Mutations in a nanobody designed against a bacterial transcriptional regulator

The target was a putative HTH-type transcriptional regulator from bacteria.

Target sequence: MDVTGDDLLKMLTALSNPHRLRIVGVLSAERDYVSRLAVRLGMSRPLLHMHLARLEAAGLIEGSLELSADGKAMKFFEVTPFALQLTPQTVAEAVKTLTDAATEK

Starting nanobody, numbered sequentially along the chain: QVKLEESGGGLVQAGGSLRLSCAASGRTSSIIWTGWFRQTPGKERELVAAIETDDGATHYADSVKGRFTISRDNAKSTVYLQMNSLKPEDTAVYYCAAEVRYSDILYWGPGTQVTVSS

Predicted complex (target, then binder):
Amino acid sequence: MDVTGDDLLKMLTALSNPHRLRIVGVLSAERDYVSRLAVRLGMSRPLLHMHLARLEAAGLIEGSLELSADGKAMKFFEVTPFALQLTPQTVAEAVKTLTDAATEK
Amino acid sequence: QVKLEESGGGLVQAGGSLRLSCAASGRTSSIIWTGWFRQTPGKERELVAAIETDDGATHYADSVKGRFTISRDNAKSTVYLQMNSLKPEDTAVYYCAAEVRYSDILYWGPGTQVTVSS
């Protein structure tokens, strides 16, 4: 799949954090909702919400709202079917569409 | 539902102090944590500090540890962020956020500008 330079940079930036790698790892096995994911990861709710937002903004996960049997909102996340082959050649091709706008860490 | 409103932002000289307030109204008894995030133009929103309702546990970004203190006044349903030793890099829009029990939805305030001049 062709990826733009800006999308490549966005994806790599989002994945350059051990918490976000672990989140993707857990979600790759099965989709999960925020409350249970926080417990499984041993992560505080505020930190988890921040990392999920960064992963979602990069297109690596998708969130959806679902109702439980008692009517409570559950925010589920699942990984997108992203695939990235990183070689000097694929980076060189992506650079052709890179703009000067860059996101700092 | 829950409504959050920030106050206390403004312009301050480097080394100075500000105290932000986040007043909660509505179903405030359902809040499980309240916190502060900040965002500068061109950057992602980052957690600054949070306080959990049940046990009062606090969480801080490394960049603010030792300078910022989050606290809660249960009588007023208000959470405070005391910001000391402010630096120009603390300049941002500060947002209050809260999560409610049995729901994964976050509630956000409209934000308050903090500007730290040299």

All structures and binding outcomes were computed predictions, not measurements.

Trial 1 introduced E52Y in CDR2 and D104E and I105L in CDR3. The starting design, the first parent, had no reliable placement on the target, so the old residues had no known partners. Predicted affinity fell, and the variant also lacked a dependable pose.

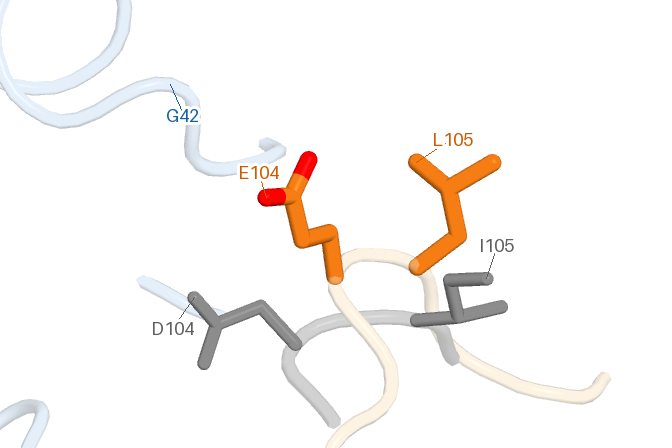
D104E and I105L overlaid near target Gly42, with old side chains gray, new ones orange and the target blue. The close-ups each come from a single predicted structure, whose polar contacts are dashed; the text counts only contacts that most of the models share.

Trial 2 made I105T and L106I, putting beta-branched residues at both CDR3 positions. The variant scored below the parent. Its placement was too uncertain to suggest why.

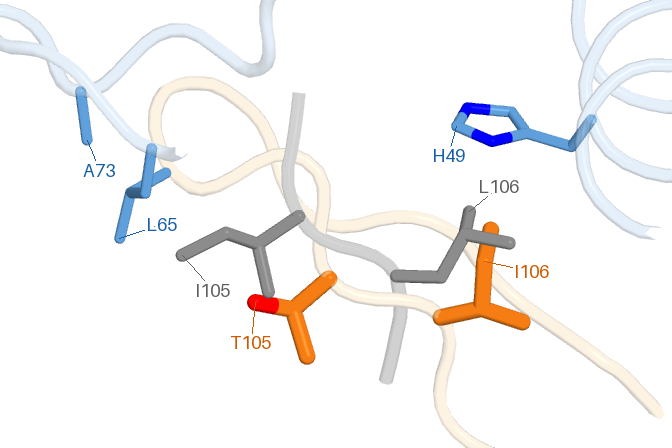
I105T and L106I with target His49, Leu65 and Ala73.

Trial 3 combined H59T in CDR2 with E99Q and L106T in CDR3, removing a ring, a charge and a hydrophobic side chain. Predicted affinity fell, and no credible interface emerged.

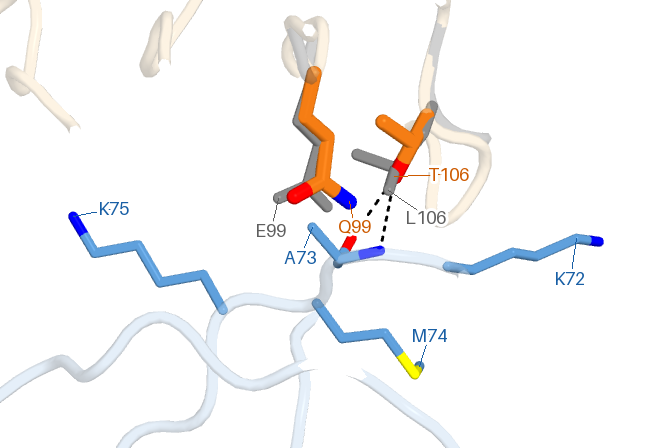
E99Q and L106T overlaid near target Lys72, Ala73, Met74 and Lys75.

Trial 4 added aromatic bulk to CDR3 through Y102W and D104Y. This scored below the parent, with the pose still unresolved.

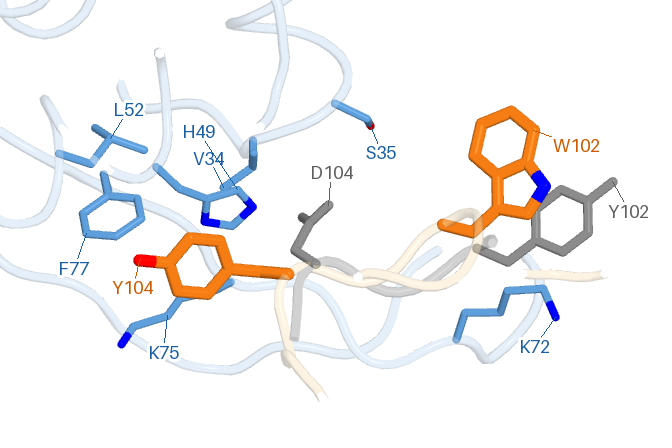
D104Y and Y102W with target Val34, Ser35, His49 and Lys72.

Trial 5 paired W33F, a smaller ring in CDR1, with D104W. Predicted affinity again fell, and neither ring could be assigned a partner.

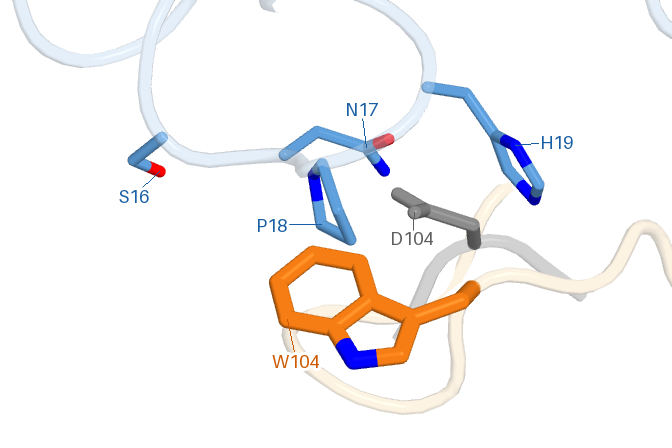
D104W overlaid near target Ser16, Asn17, Pro18 and His19.

Trial 6 enlarged one ring and removed another with H59W and Y102V. The variant scored about level with the parent, which was retained. Docking remained uncertain.

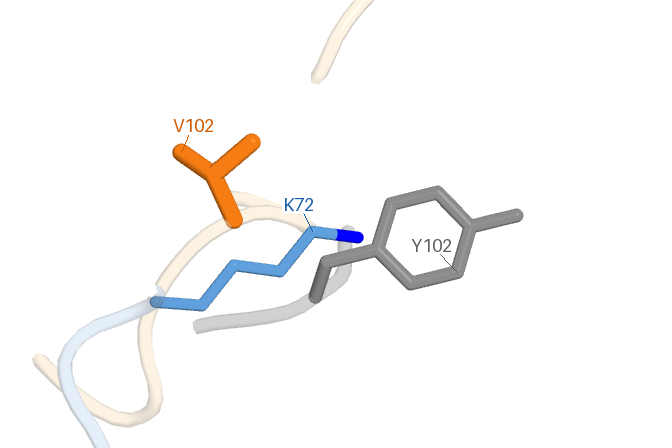
Y102V with target Lys72.

Trial 7 made two polar CDR3 positions hydrophobic through S103F and D104L. Predicted affinity fell, with no trustworthy contacts to explain it.

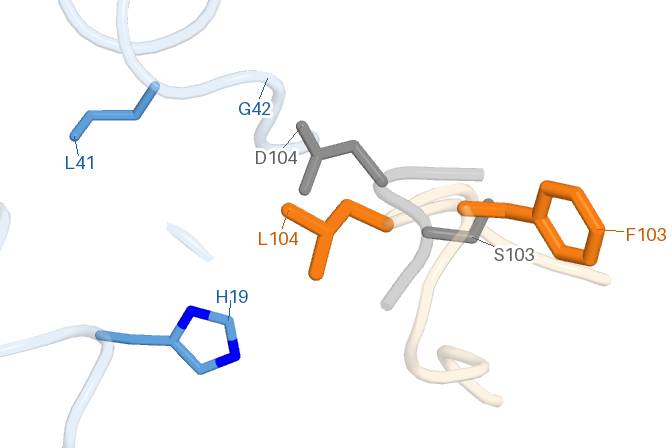
D104L and S103F overlaid near target His19, Leu41 and Gly42.

Trial 8 placed larger side chains in CDR3 with S103R and I105F, where the old residues still had no defined contacts. Predicted affinity rose, and the variant became the parent. A credible pose appeared, with Arg103 against target Ala73 and Phe105 against target Leu65 and Ala73. Covering these nonpolar strand residues may have settled the loop, although neither mutation was tested alone.

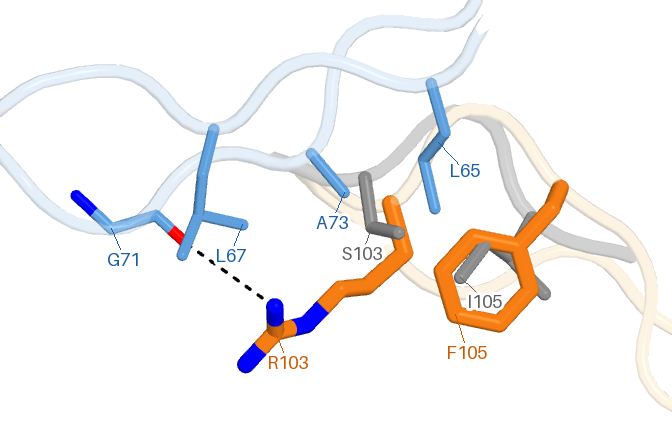
I105F and S103R with target Leu65, Leu67, Gly71 and Ala73.

Trial 9 made Y102E, D104E and F105L. Tyr102 had rested against target Lys72, and Phe105 against Leu65 and Ala73. Asp104 had formed a salt bridge with target Arg45, hydrogen-bonded to Ser35 and the backbones of Val34, Ser35, Ala73 and Lys75, and contacted Met74. The variant scored above the parent and replaced it. Glu104 kept that network and added a salt bridge to target Lys72. Glu102 retained only a backbone hydrogen bond to target Ala73, and Leu105 lay against Leu65 and Lys75. Extra negative charge and a longer acidic side chain plausibly suited this basic surface, but the three contributions could not be separated.

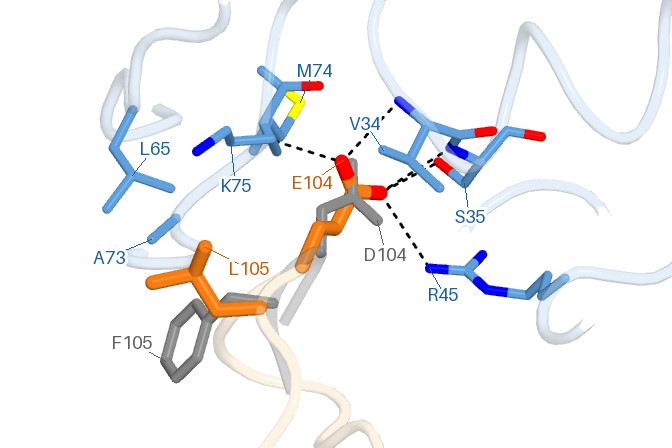
D104E and F105L with target Val34, Ser35, Arg45, Leu65 and Lys75.

Trial 10 introduced A57S, E102D and R103S. Ala57 in CDR2 had no persistent partner, while the Glu102 backbone and Arg103 both met target Ala73. Predicted affinity fell. Ser57 stayed free, Asp102 lay against target Lys72, and Ser103 only grazed Ala73. Positions 102 and 104 lost their backbone bonds to target Ala73, and Leu105 left Lys75, suggesting a looser fit along the strand.

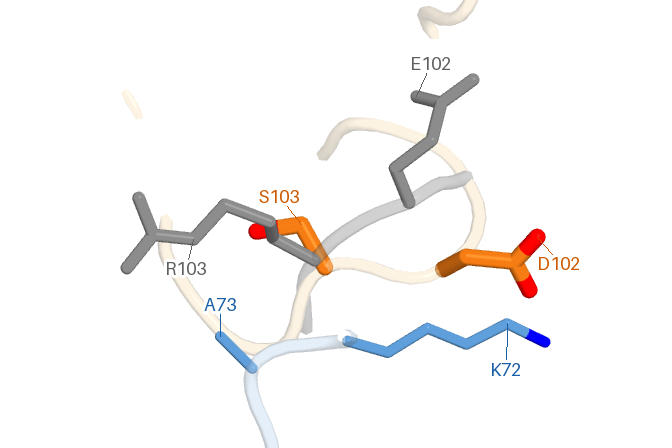
E102D and R103S overlaid near target Lys72 and Ala73.

Trial 11 combined W33F with R103L. Trp33 had covered target Arg45, Pro46 and His49, and Arg103 had contacted Ala73. The variant scored far below the parent and could no longer be placed reliably. Phenylalanine may have been too small to span the three helix residues, although an effect of Leu103 was not excluded.

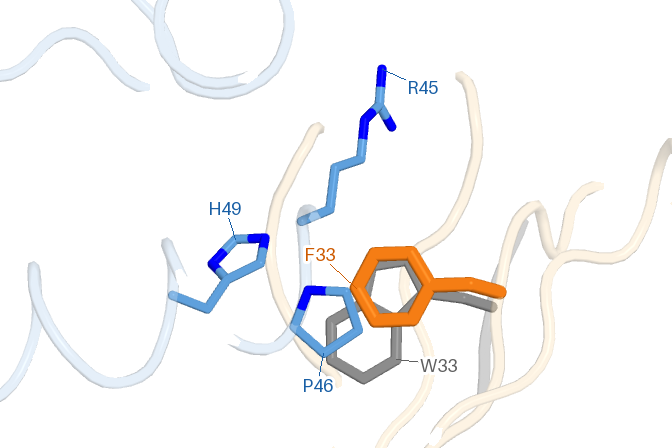
W33F with target Arg45, Pro46 and His49.

Trial 12 removed two positive charges with R101T and R103I. Arg101 had brushed target Lys72, and Arg103 had lain against Ala73. Predicted affinity fell. Ile103 preserved its contact, whereas Thr101 had no lasting one. Trp33 lost target His49, and Glu104 lost its backbone bond to Ala73 and its packing against Lys75. The cost may therefore have been indirect, through loop shape.

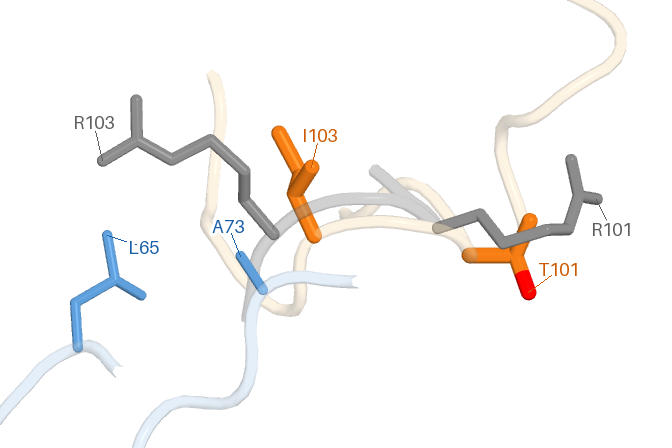
R103I and R101T with target Leu65 and Ala73.

Trial 13 made E52Y and R103T. Glu52 had no consistent partner, and Arg103 had rested on target Ala73. Predicted affinity rose sharply, and this variant became the parent. Tyr52 lay against target Pro46 and hydrogen-bonded to the Arg45 backbone, while binder His59 gained a hydrogen bond to target Ser44 and contact with target Leu47. Thr103 only skimmed target Ala73, Met74 and Lys75, and CDR3 lost its backbone bonds to Ala73. The gain probably came from engaging CDR2, since aromatic rings pack well against proline, but Tyr52 was not isolated. E52Y, D104E and I105L had together scored below the start in trial 1, so their value apparently depended on residues 102 and 103.

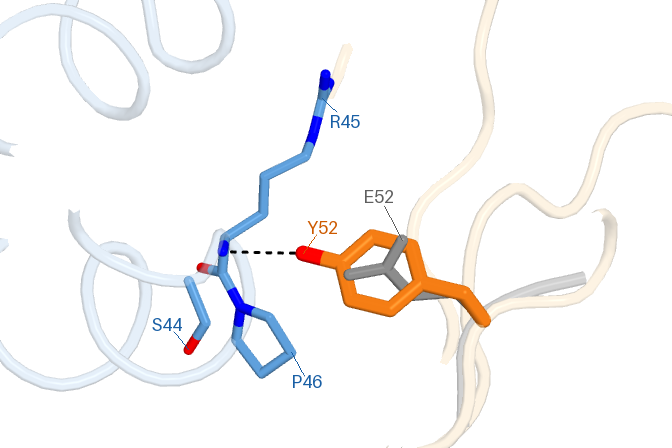
E52Y with target Ser44, Arg45 and Pro46.

Trial 14 introduced H59T and E104W. His59 had engaged target Ser44 and Leu47. Glu104 had paired with target Arg45, hydrogen-bonded to Ser35 and the Val34 and Ser35 backbones, and contacted Met74. The variant scored far below the parent. Thr59 touched target Ser44 without a hydrogen bond, and Trp104 lay against Met74 and Lys75. Nonpolar bulk apparently could not replace the polar interactions, particularly those of the carboxylate.

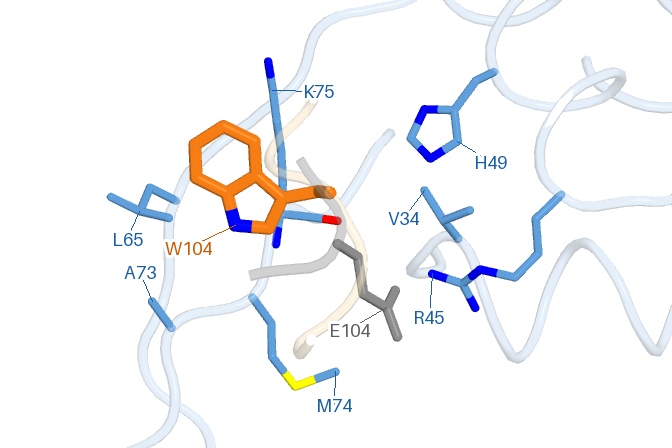
E104W with target Val34, Arg45, Met74 and Lys75.

Trial 15 combined I32D in CDR1 with Y52S and E99D. Ile32 had contacted target Arg45, Tyr52 had engaged Arg45 and Pro46, and Glu99 had formed a salt bridge with Arg45 and a hydrogen bond with His49. Predicted affinity fell steeply. The nanobody took a different pose, with both aspartates paired to target Arg54 and Ser52 unengaged. The new salt bridges seemingly did not compensate for losing the hold around target Arg45.

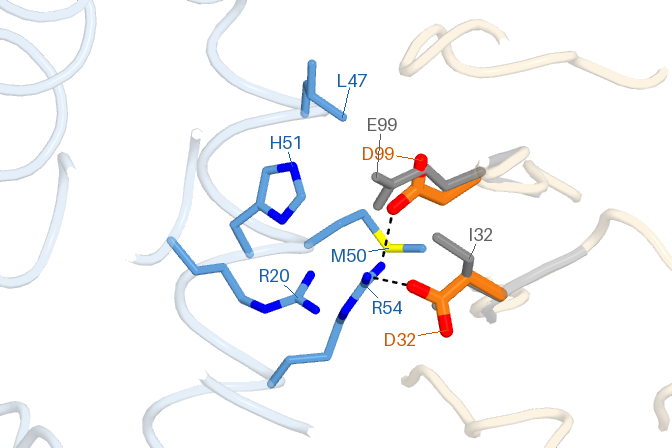
E99D and I32D overlaid near target Leu47, Met50 and Arg54.

Trial 16 made W33I, E99L and E104Y, replacing the ring over target Arg45, Pro46 and His49 and both acids paired with that arginine. The variant scored far below the parent, and its placement became unreliable. Removing three partners of target Arg45 at once was the likely cause.

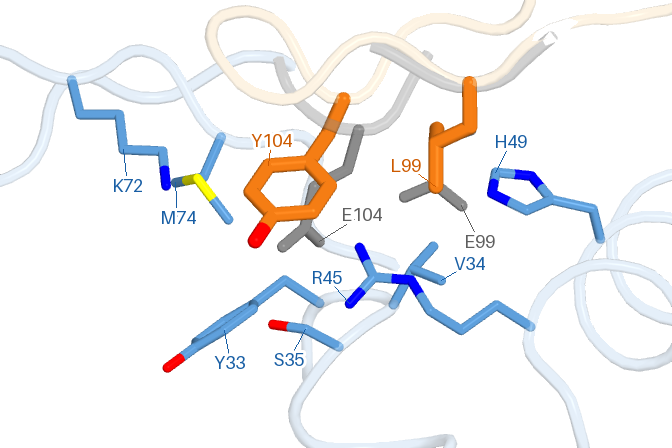
E104Y and E99L overlaid near target Val34, Ser35, Arg45 and His49.

Trial 17 paired E102M with L106G. Glu102 had only light contact with target Lys72, Ala73 and Met74, while Leu106 had rested against His49. Predicted affinity fell substantially. Both new residues merely grazed the target, and the pose shifted, breaking the Tyr52 hydrogen bond and two framework contacts. A flexible glycine lacking a side chain may have unseated the loop, and the lost charge may also have mattered.

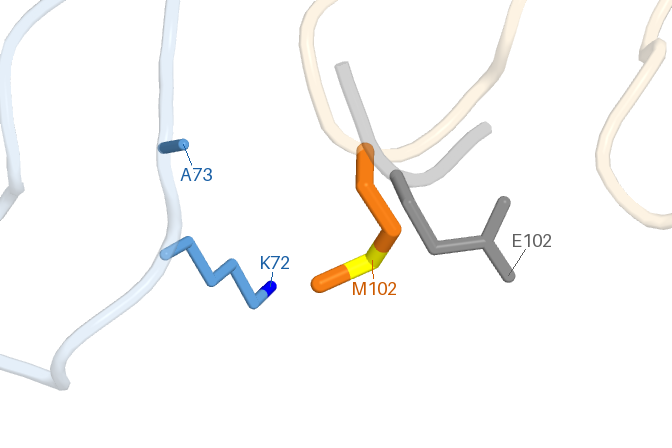
E102M with target Lys72 and Ala73.

Trial 18 introduced R101W, T103S and E104D. Arg101 and Thr103 had lightly touched the target strand from Lys72 to Lys75, whereas Glu104 had held Val34, Ser35 and Arg45. The variant scored far below the parent, without a dependable pose. Asp104 and Ser103 had each been compatible with docking earlier, so the bulky Trp101 or the combination may have been responsible.

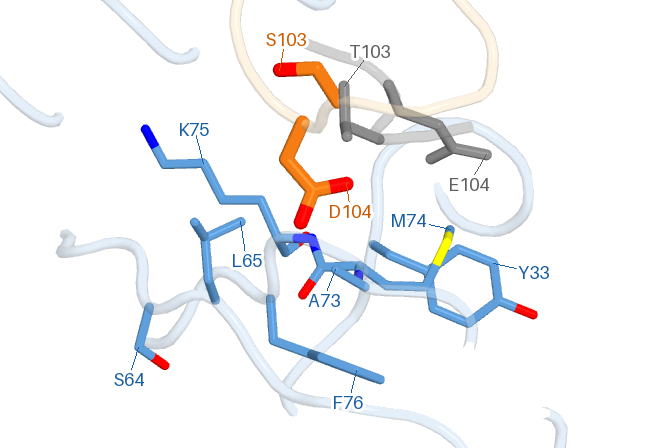
E104D and T103S overlaid near target Tyr33, Ala73, Met74 and Lys75.

Trial 19 made I32L and L105F, whose old residues had contacted target Arg45 and Lys75, respectively. Predicted affinity fell heavily. In a different pose, Leu32 brushed target Asn17 and Phe105 had no stable partner. Phe105 had been accommodated in trial 8, which pointed to the altered branching at 32 or the changed context, but the contacts did not settle this.

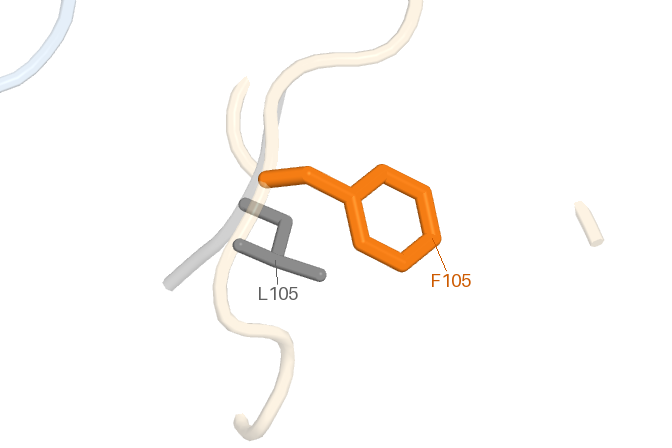
L105F overlaid on the new pose, with no target residue close enough to draw.

The best design came from trial 13 and carried E52Y, Y102E, S103T, D104E and I105L. It scored far above the start, with a moderately confident predicted interface.

Final sequence: QVKLEESGGGLVQAGGSLRLSCAASGRTSSIIWTGWFRQTPGKERELVAAIYTDDGATHYADSVKGRFTISRDNAKSTVYLQMNSLKPEDTAVYYCAAEVRETELLYWGPGTQVTVSS

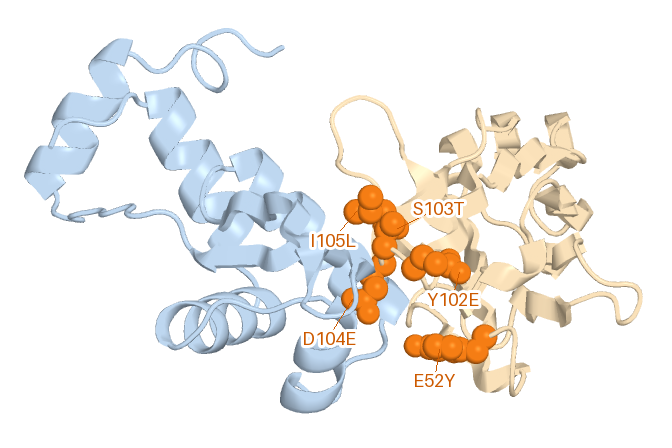
The final complex, with the target pale blue, the binder pale orange and side chains differing from the start as orange spheres.

The predictions favored a binder built around target Arg45. Acidic side chains at binder positions 99 and 104 paired with it, with Glu99 also bonding to target His49 and Glu104 to Ser35 and the nearby backbone. The same target helix suited a broad ring at 33, a hydrogen-bonding aromatic at 52 over Pro46, and histidine at 59 beside Ser44. Aliphatic Ile32, Leu105 and Leu106 covered target Arg45, Lys75 and His49, respectively. The framework added Phe37 against target Met50, Leu47 against target Pro46 and Leu47, and Glu44 and Arg45 at target Arg54. Positions 101 to 103 made little direct contact but may have shaped the loop.

The predictions disfavored variants that shrank Trp33 or Tyr52, replaced Ile32, shortened or neutralized Glu99, put hydrophobic bulk at 104, or placed glycine at 106. Every trial changed several residues, so these preferences remained inferences from combined mutations.